Nanobody mutants against a putative PilT protein-like protein

The target was a putative PilT protein-like protein from Actinomycetes.

Target sequence, possibly a single domain: MTEVYAPALIDLEFANVTRGLLRAGKITEHMADRAVRKLPSFPMRRVKHEGLLFRVWELRHNYSPYDASYVALAEQLGATLLTGDARLQRGTGKRCPVELIG

Starting nanobody, numbered sequentially along the chain: EVQLVESGGGTVQPGGSLRLSCEVSGTDISGYTPGWDRQAPGKQRELVATINSRGTINYADSVKGRFAISRDKDKNTVYLEMNNLKPEDTAVYYCDVKEADTELGLIFVSWGQGTQVTVSS

Structure prediction before any mutation:
């Protein structure tokens, strides 16, 4: 059995990344609209930032609040990140968020 | 697809020992953080132990000094040696594999069906 977890702010980050891909000409308006419209029904557990916020604050010297929320969630789940900065390289990898939804 | 098969559970007397095994297929555990969770009747699932790709180990306070997690990368298998077992260790033990996908901002957790451990006098 596999479950997918993310900080709740992932929805806004997804919209921002999708907008960037659209502006760069890497996806069409139809693809972007479809992906954002489907996102709320995507089966993942959204972890509210209220439950992460204290740890986010402890991490403030190393990460933005967005990145710290991901690190905090990984800690709660026992998932170890290879580096604390790997998330900041988002968008250079092998997968497009639209492909994940579609 | 990732599959995890736990084995080694059973019934033991207090003070006894068991060794749990988890064979993982569909992925290479050396790139992930395998671990063990447990859930006792009427309680929330709790993290018991993890071993990350660098070999760093974490234990729940309740099991430190009594349990030992290890892995065999060649067999793609994770182990939990449980010593000095107590009635409060009675639970279903789940093997899991956790993957942080930093490019997508997602954390994937895969687990098996669990193996029962019962400690009774």
């Amino acid at each position: 059995m596999t479950e997918v977890y993310a900080p709740a702010l992932i929805d806004l980050e997804f919209a921002n990344v999708t907008r960037g891909l659209l502006r760069a000409g890497k996806i069409t308006e139809h693809m972007a609209d479809r992906a954002v419209r489907k996102l709320p029904s995507f089966p993942m557990r959204r972890v509210k930032h209220e439950g992460l916020l204290f740890r986010v604050w402890e991490l403030r010297h190393n990460y933005s609040p967005y990145d710290a929320s991901y690190v905090a969630l990984a800690e709660q789940l026992g998932a170890t990140l290879l580096t604390g900065d790997a998330r900041l390289q988002r968008g250079t990898g092998k997968r497009c968020p639209v492909e994940l939804i579609g | 697809e990732v599959q995890l098969v736990e084995s080694g559970g059973g019934t033991v007397q207090p003070g006894g020992s068991l060794r749990l095994s988890c064979e993982v297929s569909g992925t290479d555990i050396s790139g992930y953080t395998p671990g063990w969770d447990r859930q006792a009747p009427g309680k929330q699932r709790e993290l018991v132990a993890t071993i990350n790709s660098r070999g760093t180990i974490n234990y729940a306070d309740s099991v430190k000094g009594r349990f030992a997690i290890s892995r065999d990368k060649d067999k793609n298998t994770v182990y939990l040696e449980m010593n000095n077992l107590k009635p409060e260790d009675t639970a279903v033990y789940y093997c899991d594999v956790k993957e942080a996908d930093t490019e997508l901002g997602l954390i994937f957790v895969s687990w098996g069906q669990g193996t029962q451990v019962t400690v009774s006098s």

Nothing here was measured: all structures and binding effects were predicted by computation.

The first mutant put isoleucine in place of Thr102, serine in place of Leu106 and glutamine in place of Phe108, all in the binder's CDR3. On the target, Thr102 had touched Tyr70 and Arg87, Leu106 had touched Val4, Ile10 and Tyr70, and Phe108 had touched Val4. Predicted affinity was far lower than for the starting design, which remained the incumbent. No reliable pose emerged, perhaps because polar side chains covered the hydrophobic patch at Val4 poorly.

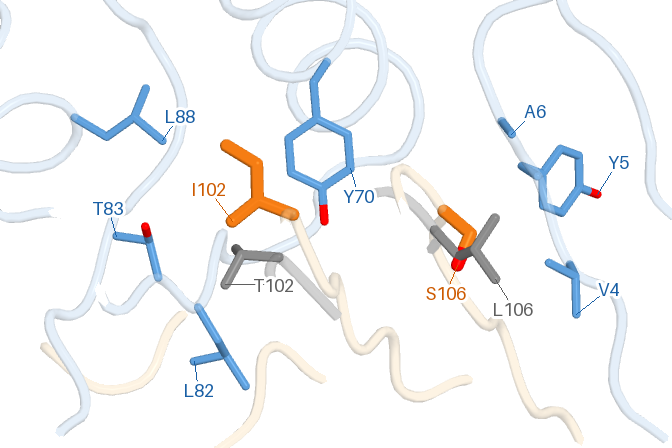
Isoleucine for Thr102 and serine for Leu106 near target Val4 and Tyr70, with old side chains gray, new ones orange and target residues blue. These views use one predicted model apiece and draw its polar contacts as dashes; the text goes by what most predictions agree on, which may be fewer bonds.

Next, CDR3 received asparagine in place of Asp101, proline in place of Thr102 and isoleucine in place of Val109. Asp101 had formed a salt bridge with target Arg95, and Val109 had rested on target Tyr5. The mutant outperformed the incumbent in silico and replaced it. The salt bridge disappeared, but Pro102 added target Leu88 and Ile109 added target Leu77, while binder Thr33 and Ala100 reached target Gly78 and Leu81, respectively. Extra nonpolar packing and a stiffer loop may have outweighed the lost charge pair.

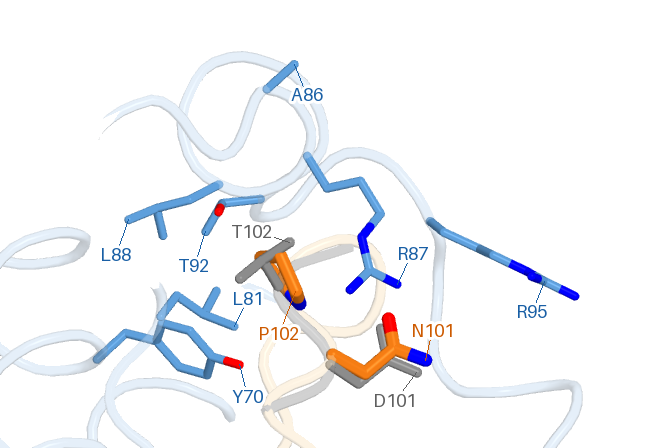
Proline for Thr102 and asparagine for Asp101, with target Tyr70, Arg87, Leu88 and Arg95.

Isoleucine in place of Asn101 came with glutamine in place of Glu103 and tyrosine in place of Ile109. On the target, Asn101 had bonded to Tyr70, Glu103 had touched Arg87, and Ile109 had lain against Tyr5 and Leu77. The predicted effect was negative, and the mutations were dropped. Backbone hydrogen bonds survived and contacts formed elsewhere, but Gln103 had no stable partner and Tyr109 lost Leu77, suggesting that the ring fitted less well.

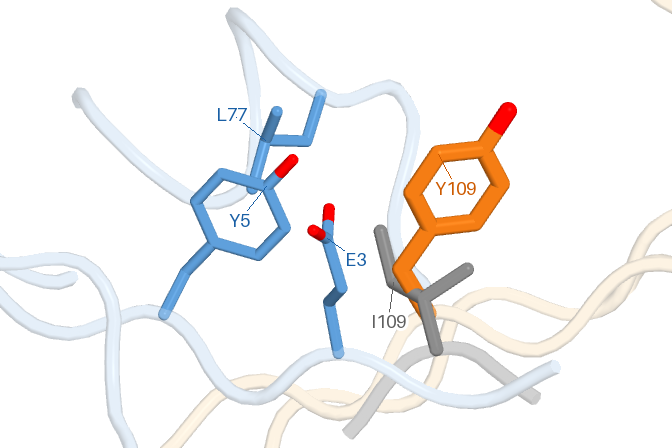
Tyrosine for Ile109, with target Glu3, Tyr5 and Leu77.

Another CDR3 mutant carried glutamine in place of Lys98, threonine in place of Asn101 and aspartate in place of Leu104. Lys98 had lain along target Leu77, Gly78 and Ala79, and Leu104 against target Arg95. It underperformed badly in silico and was discarded. With no dependable pose, the loss of aliphatic packing was only a possible cause.

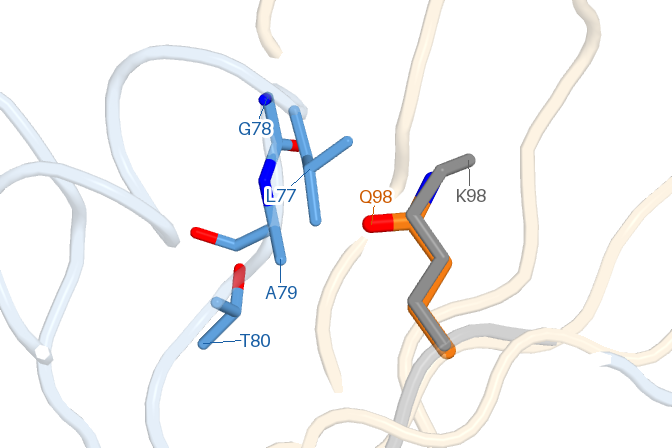
Glutamine for Lys98, with target Leu77, Gly78 and Ala79.

Alanine in place of Ser53, in CDR2, accompanied phenylalanine in place of Leu104 and threonine in place of Gly105. Ser53 had grazed target Leu82, while Gly105 had brushed target Ala6, Pro7, Ile10, Tyr66 and Tyr70. These mutations were expected to hurt greatly, and the incumbent stayed. The binder could not be placed reliably, and the glycine's surroundings may have left little room for a side chain.

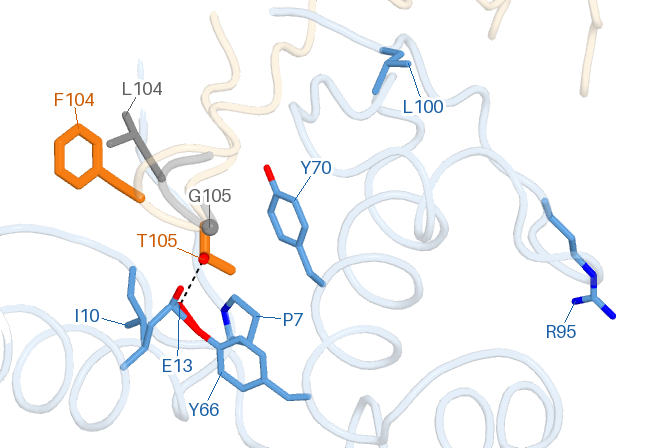
Threonine for Gly105 and phenylalanine for Leu104, with target Pro7, Ile10, Tyr66 and Arg95.

Serine in place of Pro102 and proline in place of Glu103 altered neighbors of target Arg87, while valine in place of Ile109 shortened a contact with target Leu77. Predicted affinity was much lower, no clear pose formed, and nothing was kept. Valine had been tolerated at the start, so shifting the proline, and with it the loop's bend, seemed the likelier cause.

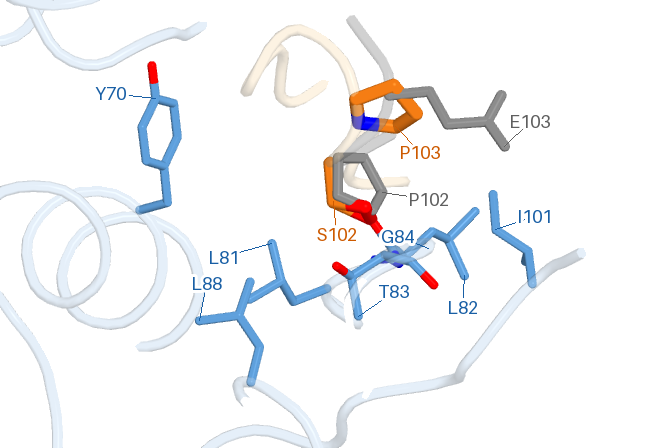
Serine for Pro102 and proline for Glu103, with target Tyr70, Leu81 and Leu88.

The next mutant had leucine in place of both Asn52 and Arg54 in CDR2, and phenylalanine in place of both Leu104 and Leu106. The CDR2 pair had hardly engaged the target, whereas the CDR3 leucines had covered its Arg95, Val4 and Ile10. The predicted effect was strongly negative, leaving the incumbent unchanged. The pose was unresolved, but rigid rings may have crowded sites that suited leucine.

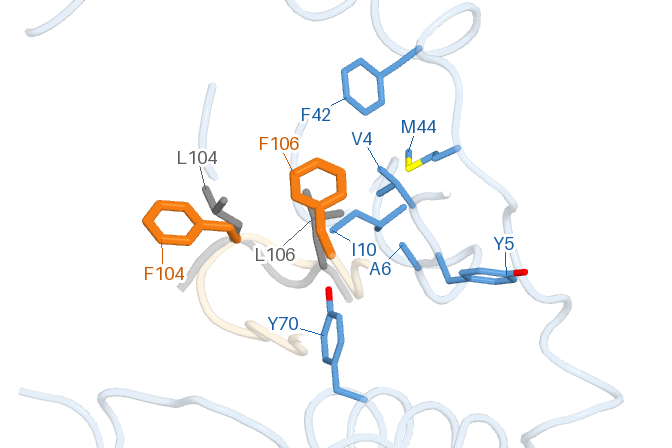
Phenylalanine for Leu104 and Leu106, with target Val4, Ile10 and Tyr70.

Leucine in place of Thr33, in CDR1, was combined with valine in place of Ala100 and phenylalanine in place of Ile109. Their target partners had included Gly78, Leu81 and Leu77, respectively. This mutant underperformed by a wide margin in silico and was set aside. It lacked a trustworthy pose, possibly because every mutation added bulk against the same stretch of target.

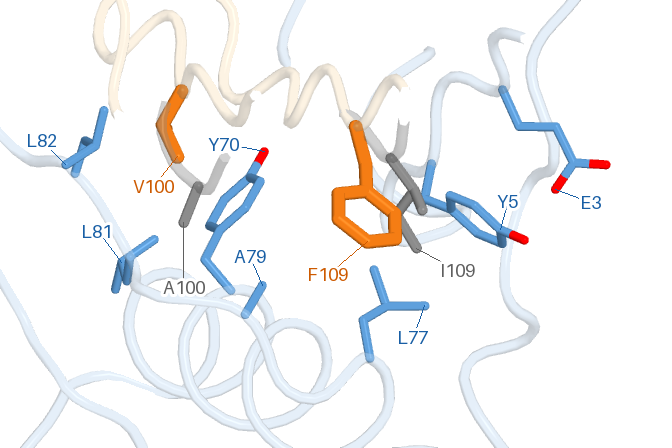
Phenylalanine for Ile109 and valine for Ala100, with target Tyr5, Leu77 and Leu81.

Then came leucine in place of Ala100, phenylalanine in place of Pro102 and glutamine in place of Gly105. Ala100 had touched target Leu81, and the others had bordered target Tyr70. Predicted affinity was far lower, so the incumbent held. No convincing complex formed, perhaps because the loop needed a compact turn.

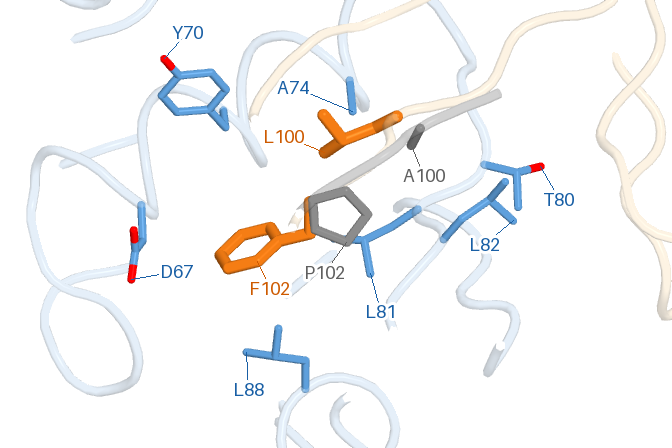
Phenylalanine for Pro102 and leucine for Ala100, with target Tyr70, Leu81 and Leu88.

Tyrosine in place of Glu103, aspartate in place of Leu104 and alanine in place of Leu106 changed side chains that had met target Arg87, Arg95 and the Val4 patch, respectively. The combination was expected to hurt severely and was dropped. No pose was secure, and removing both leucines plausibly cost too much hydrophobic surface.

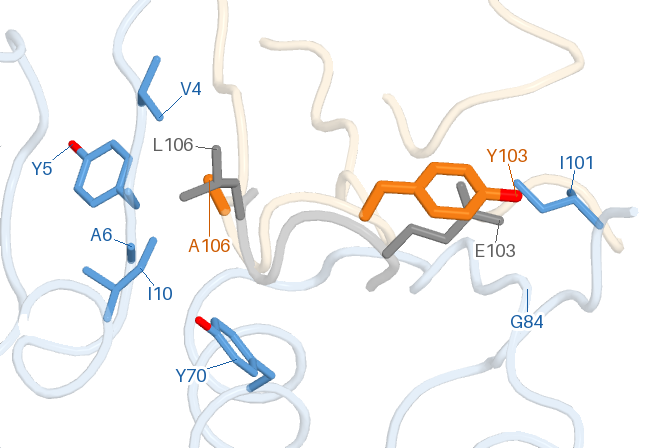
Tyrosine for Glu103 and alanine for Leu106, with target Val4, Ile10 and Tyr70.

A further mutant put leucine in place of Asn52, glutamine in place of Gly105 and phenylalanine in place of Leu106. Asn52 had lacked a lasting contact, while the other two had adjoined target Ile10 and Tyr70. The predicted effect was sharply negative, and the incumbent was retained. Placement was uncertain, though crowding near Ile10 was a reasonable suspicion.

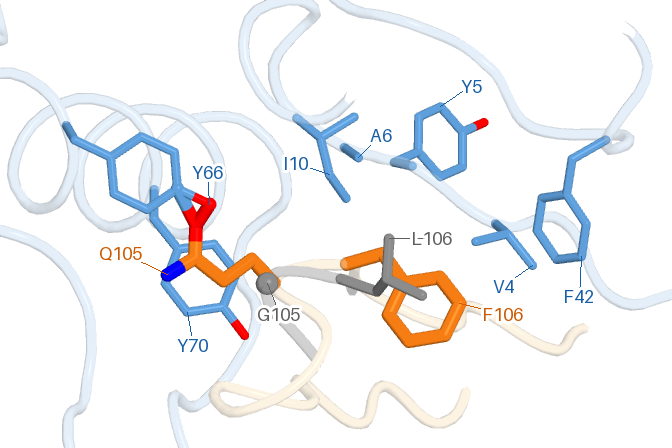
Phenylalanine for Leu106 and glutamine for Gly105, with target Ile10, Tyr66 and Tyr70.

Valine in place of Ala100 was then tried with glycine in place of Phe108 and asparagine in place of Ile109. On the target, Ala100 had touched Leu81, Phe108 had covered Thr2 and Val4, and Ile109 had paired its backbone with Glu3. The mutant heavily underperformed in silico and was not kept. It gave no settled pose; a flexible glycine beside a polar asparagine may have weakened the strand pairing.

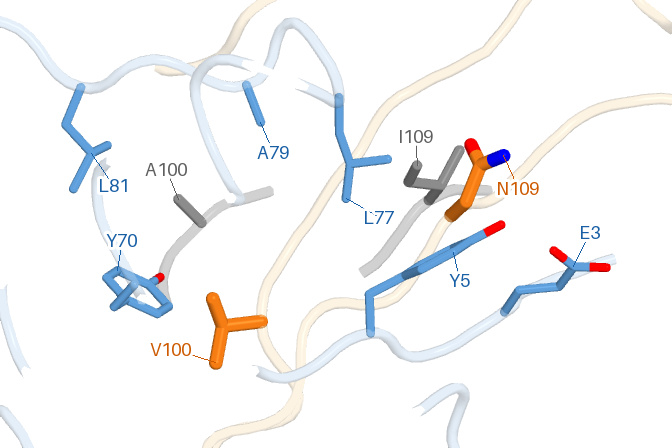
Valine for Ala100 and asparagine for Ile109, laid onto the incumbent's pose, with target Tyr5, Leu77 and Leu81.

Another combination had valine in place of Asn52, leucine in place of Gly105, serine in place of Leu106 and histidine in place of Phe108. The CDR3 residues had together faced target Thr2, Val4, Ile10 and Tyr70. Predicted affinity was much lower, and the incumbent stood. No credible pose appeared, consistent with crowding at binder position 105 or lost packing at 106.

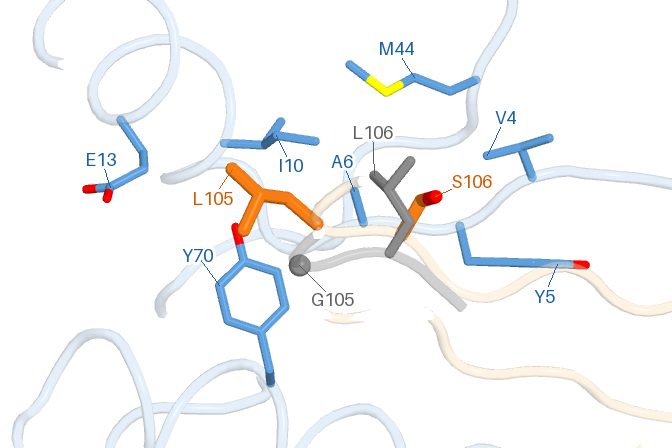
Leucine for Gly105 and serine for Leu106, with target Val4, Ile10 and Tyr70.

Histidine in place of Tyr32 in CDR1 was joined by phenylalanine in place of Arg54, isoleucine in place of Thr56 in CDR2 and alanine in place of Phe108. Tyr32 and Thr56 had made no stable contact, Arg54 had grazed target Leu82, and Phe108 had covered target Thr2 and Val4. The predicted effect was positive, and this mutant became the incumbent. Phe54 settled against target Thr80, His32 and Ile56 remained unengaged, and Ala108 only skimmed the target. Binder Thr33 and Ala100 lost their packing on Gly78 and Leu81. These contacts did not clearly explain the gain, but the ring at 108 appeared dispensable.

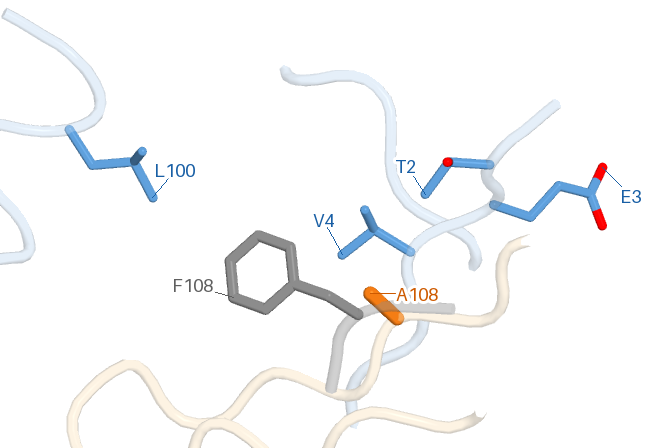
Alanine for Phe108, with target Thr2, Glu3 and Val4.

Arginine in place of Phe54 came next, with isoleucine in place of Glu99 and glutamate in place of Ala100. Phe54 had leaned on target Thr80, Glu99 had lacked a steady partner, and Ala100 had brushed target Tyr70 and Ala79 through Leu81. Predicted affinity was higher, and all three mutations were carried forward. Arg54 met target Leu82 and hydrogen-bonded to Thr83, while Ile99 stayed unengaged. Glu100 lay against target Ala79 and Leu81, bonded to the Thr80 backbone and made a backbone hydrogen bond to Arg87. Binder Glu103 gained a salt bridge with target Arg90 and a backbone bond with Lys94, although binder Thr33 lost hydrogen bonds to Thr80. Glutamate may have suited position 100 by offering both a stem for packing and a polar tip, but its contribution was not isolated.

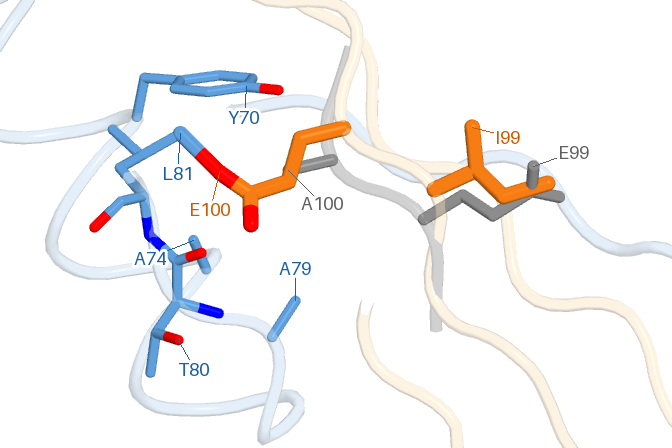
Glutamate for Ala100 and isoleucine for Glu99, with target Ala79, Thr80 and Leu81.

The following mutant put lysine in place of Arg54, arginine in place of Glu103, glutamine in place of Ile107 and proline in place of Ala108. On the target, Arg54 had bonded to Thr83, Glu103 had paired with Arg90, Ile107 had nestled among Tyr70, Leu73, Ala74 and Leu77, and Ala108 had skimmed Thr2 through Val4. It underperformed greatly in silico and was rejected. No reliable pose remained; charge repulsion, a buried polar group and a proline in the paired strand were all plausible causes.

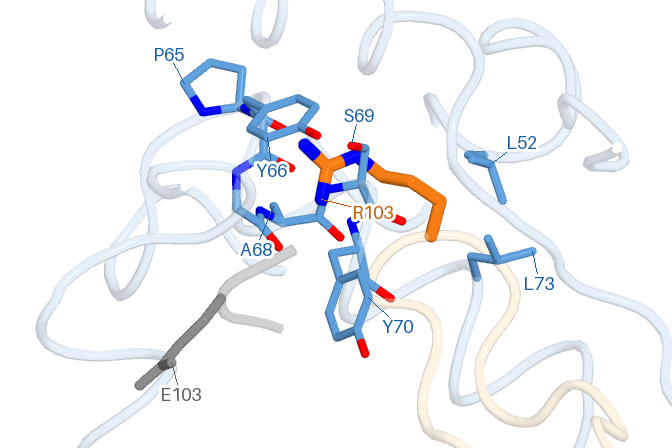
Arginine for Glu103, laid onto the incumbent's pose, with target Tyr66, Asp67 and Tyr70.

The best design overall carried His32, Ile56, Ile99, Glu100, Asn101, Pro102, Ala108 and Ile109, with Arg54 restored. It far outperformed the start in silico, and its interface was predicted with confidence.

Final sequence: EVQLVESGGGTVQPGGSLRLSCEVSGTDISGHTPGWDRQAPGKQRELVATINSRGIINYADSVKGRFAISRDKDKNTVYLEMNNLKPEDTAVYYCDVKIENPELGLIAISWGQGTQVTVSS

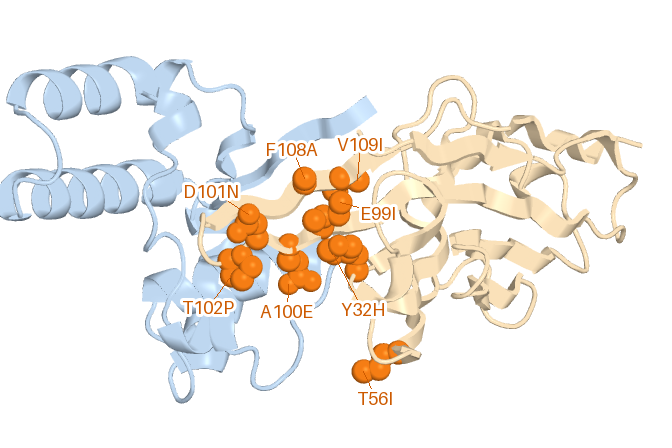
The whole final complex, with the target pale blue, the binder pale orange and side chains that differ from the start as orange spheres.

The predictions favored a binder that paired its backbone with the target's first strand, with Ile107, Ile109 and framework Trp111 bonding to target Tyr5, Glu3 and Met1. They also favored aliphatic side chains along CDR3: Leu104 against target Arg95 and Pro97, Leu106 on Val4 and Ile10, Ile107 on the helix from Tyr70 to Leu77, and Ile109 on Tyr5 and Leu77. Proline at 102 and glycine at 105 appeared to suit the loop, and alanine sufficed at 108. Polar support came from Arg54 at target Thr83, Glu100 at target Thr80 and Glu103 at target Arg90.

The disfavored mutants included those with a side chain at binder position 105, aromatic or polar residues at 104, 106 or 109, glutamine at 107, or a replacement for Glu103. Because mutations always came in groups, these computed preferences applied to combinations, and no single mutation's effect was established.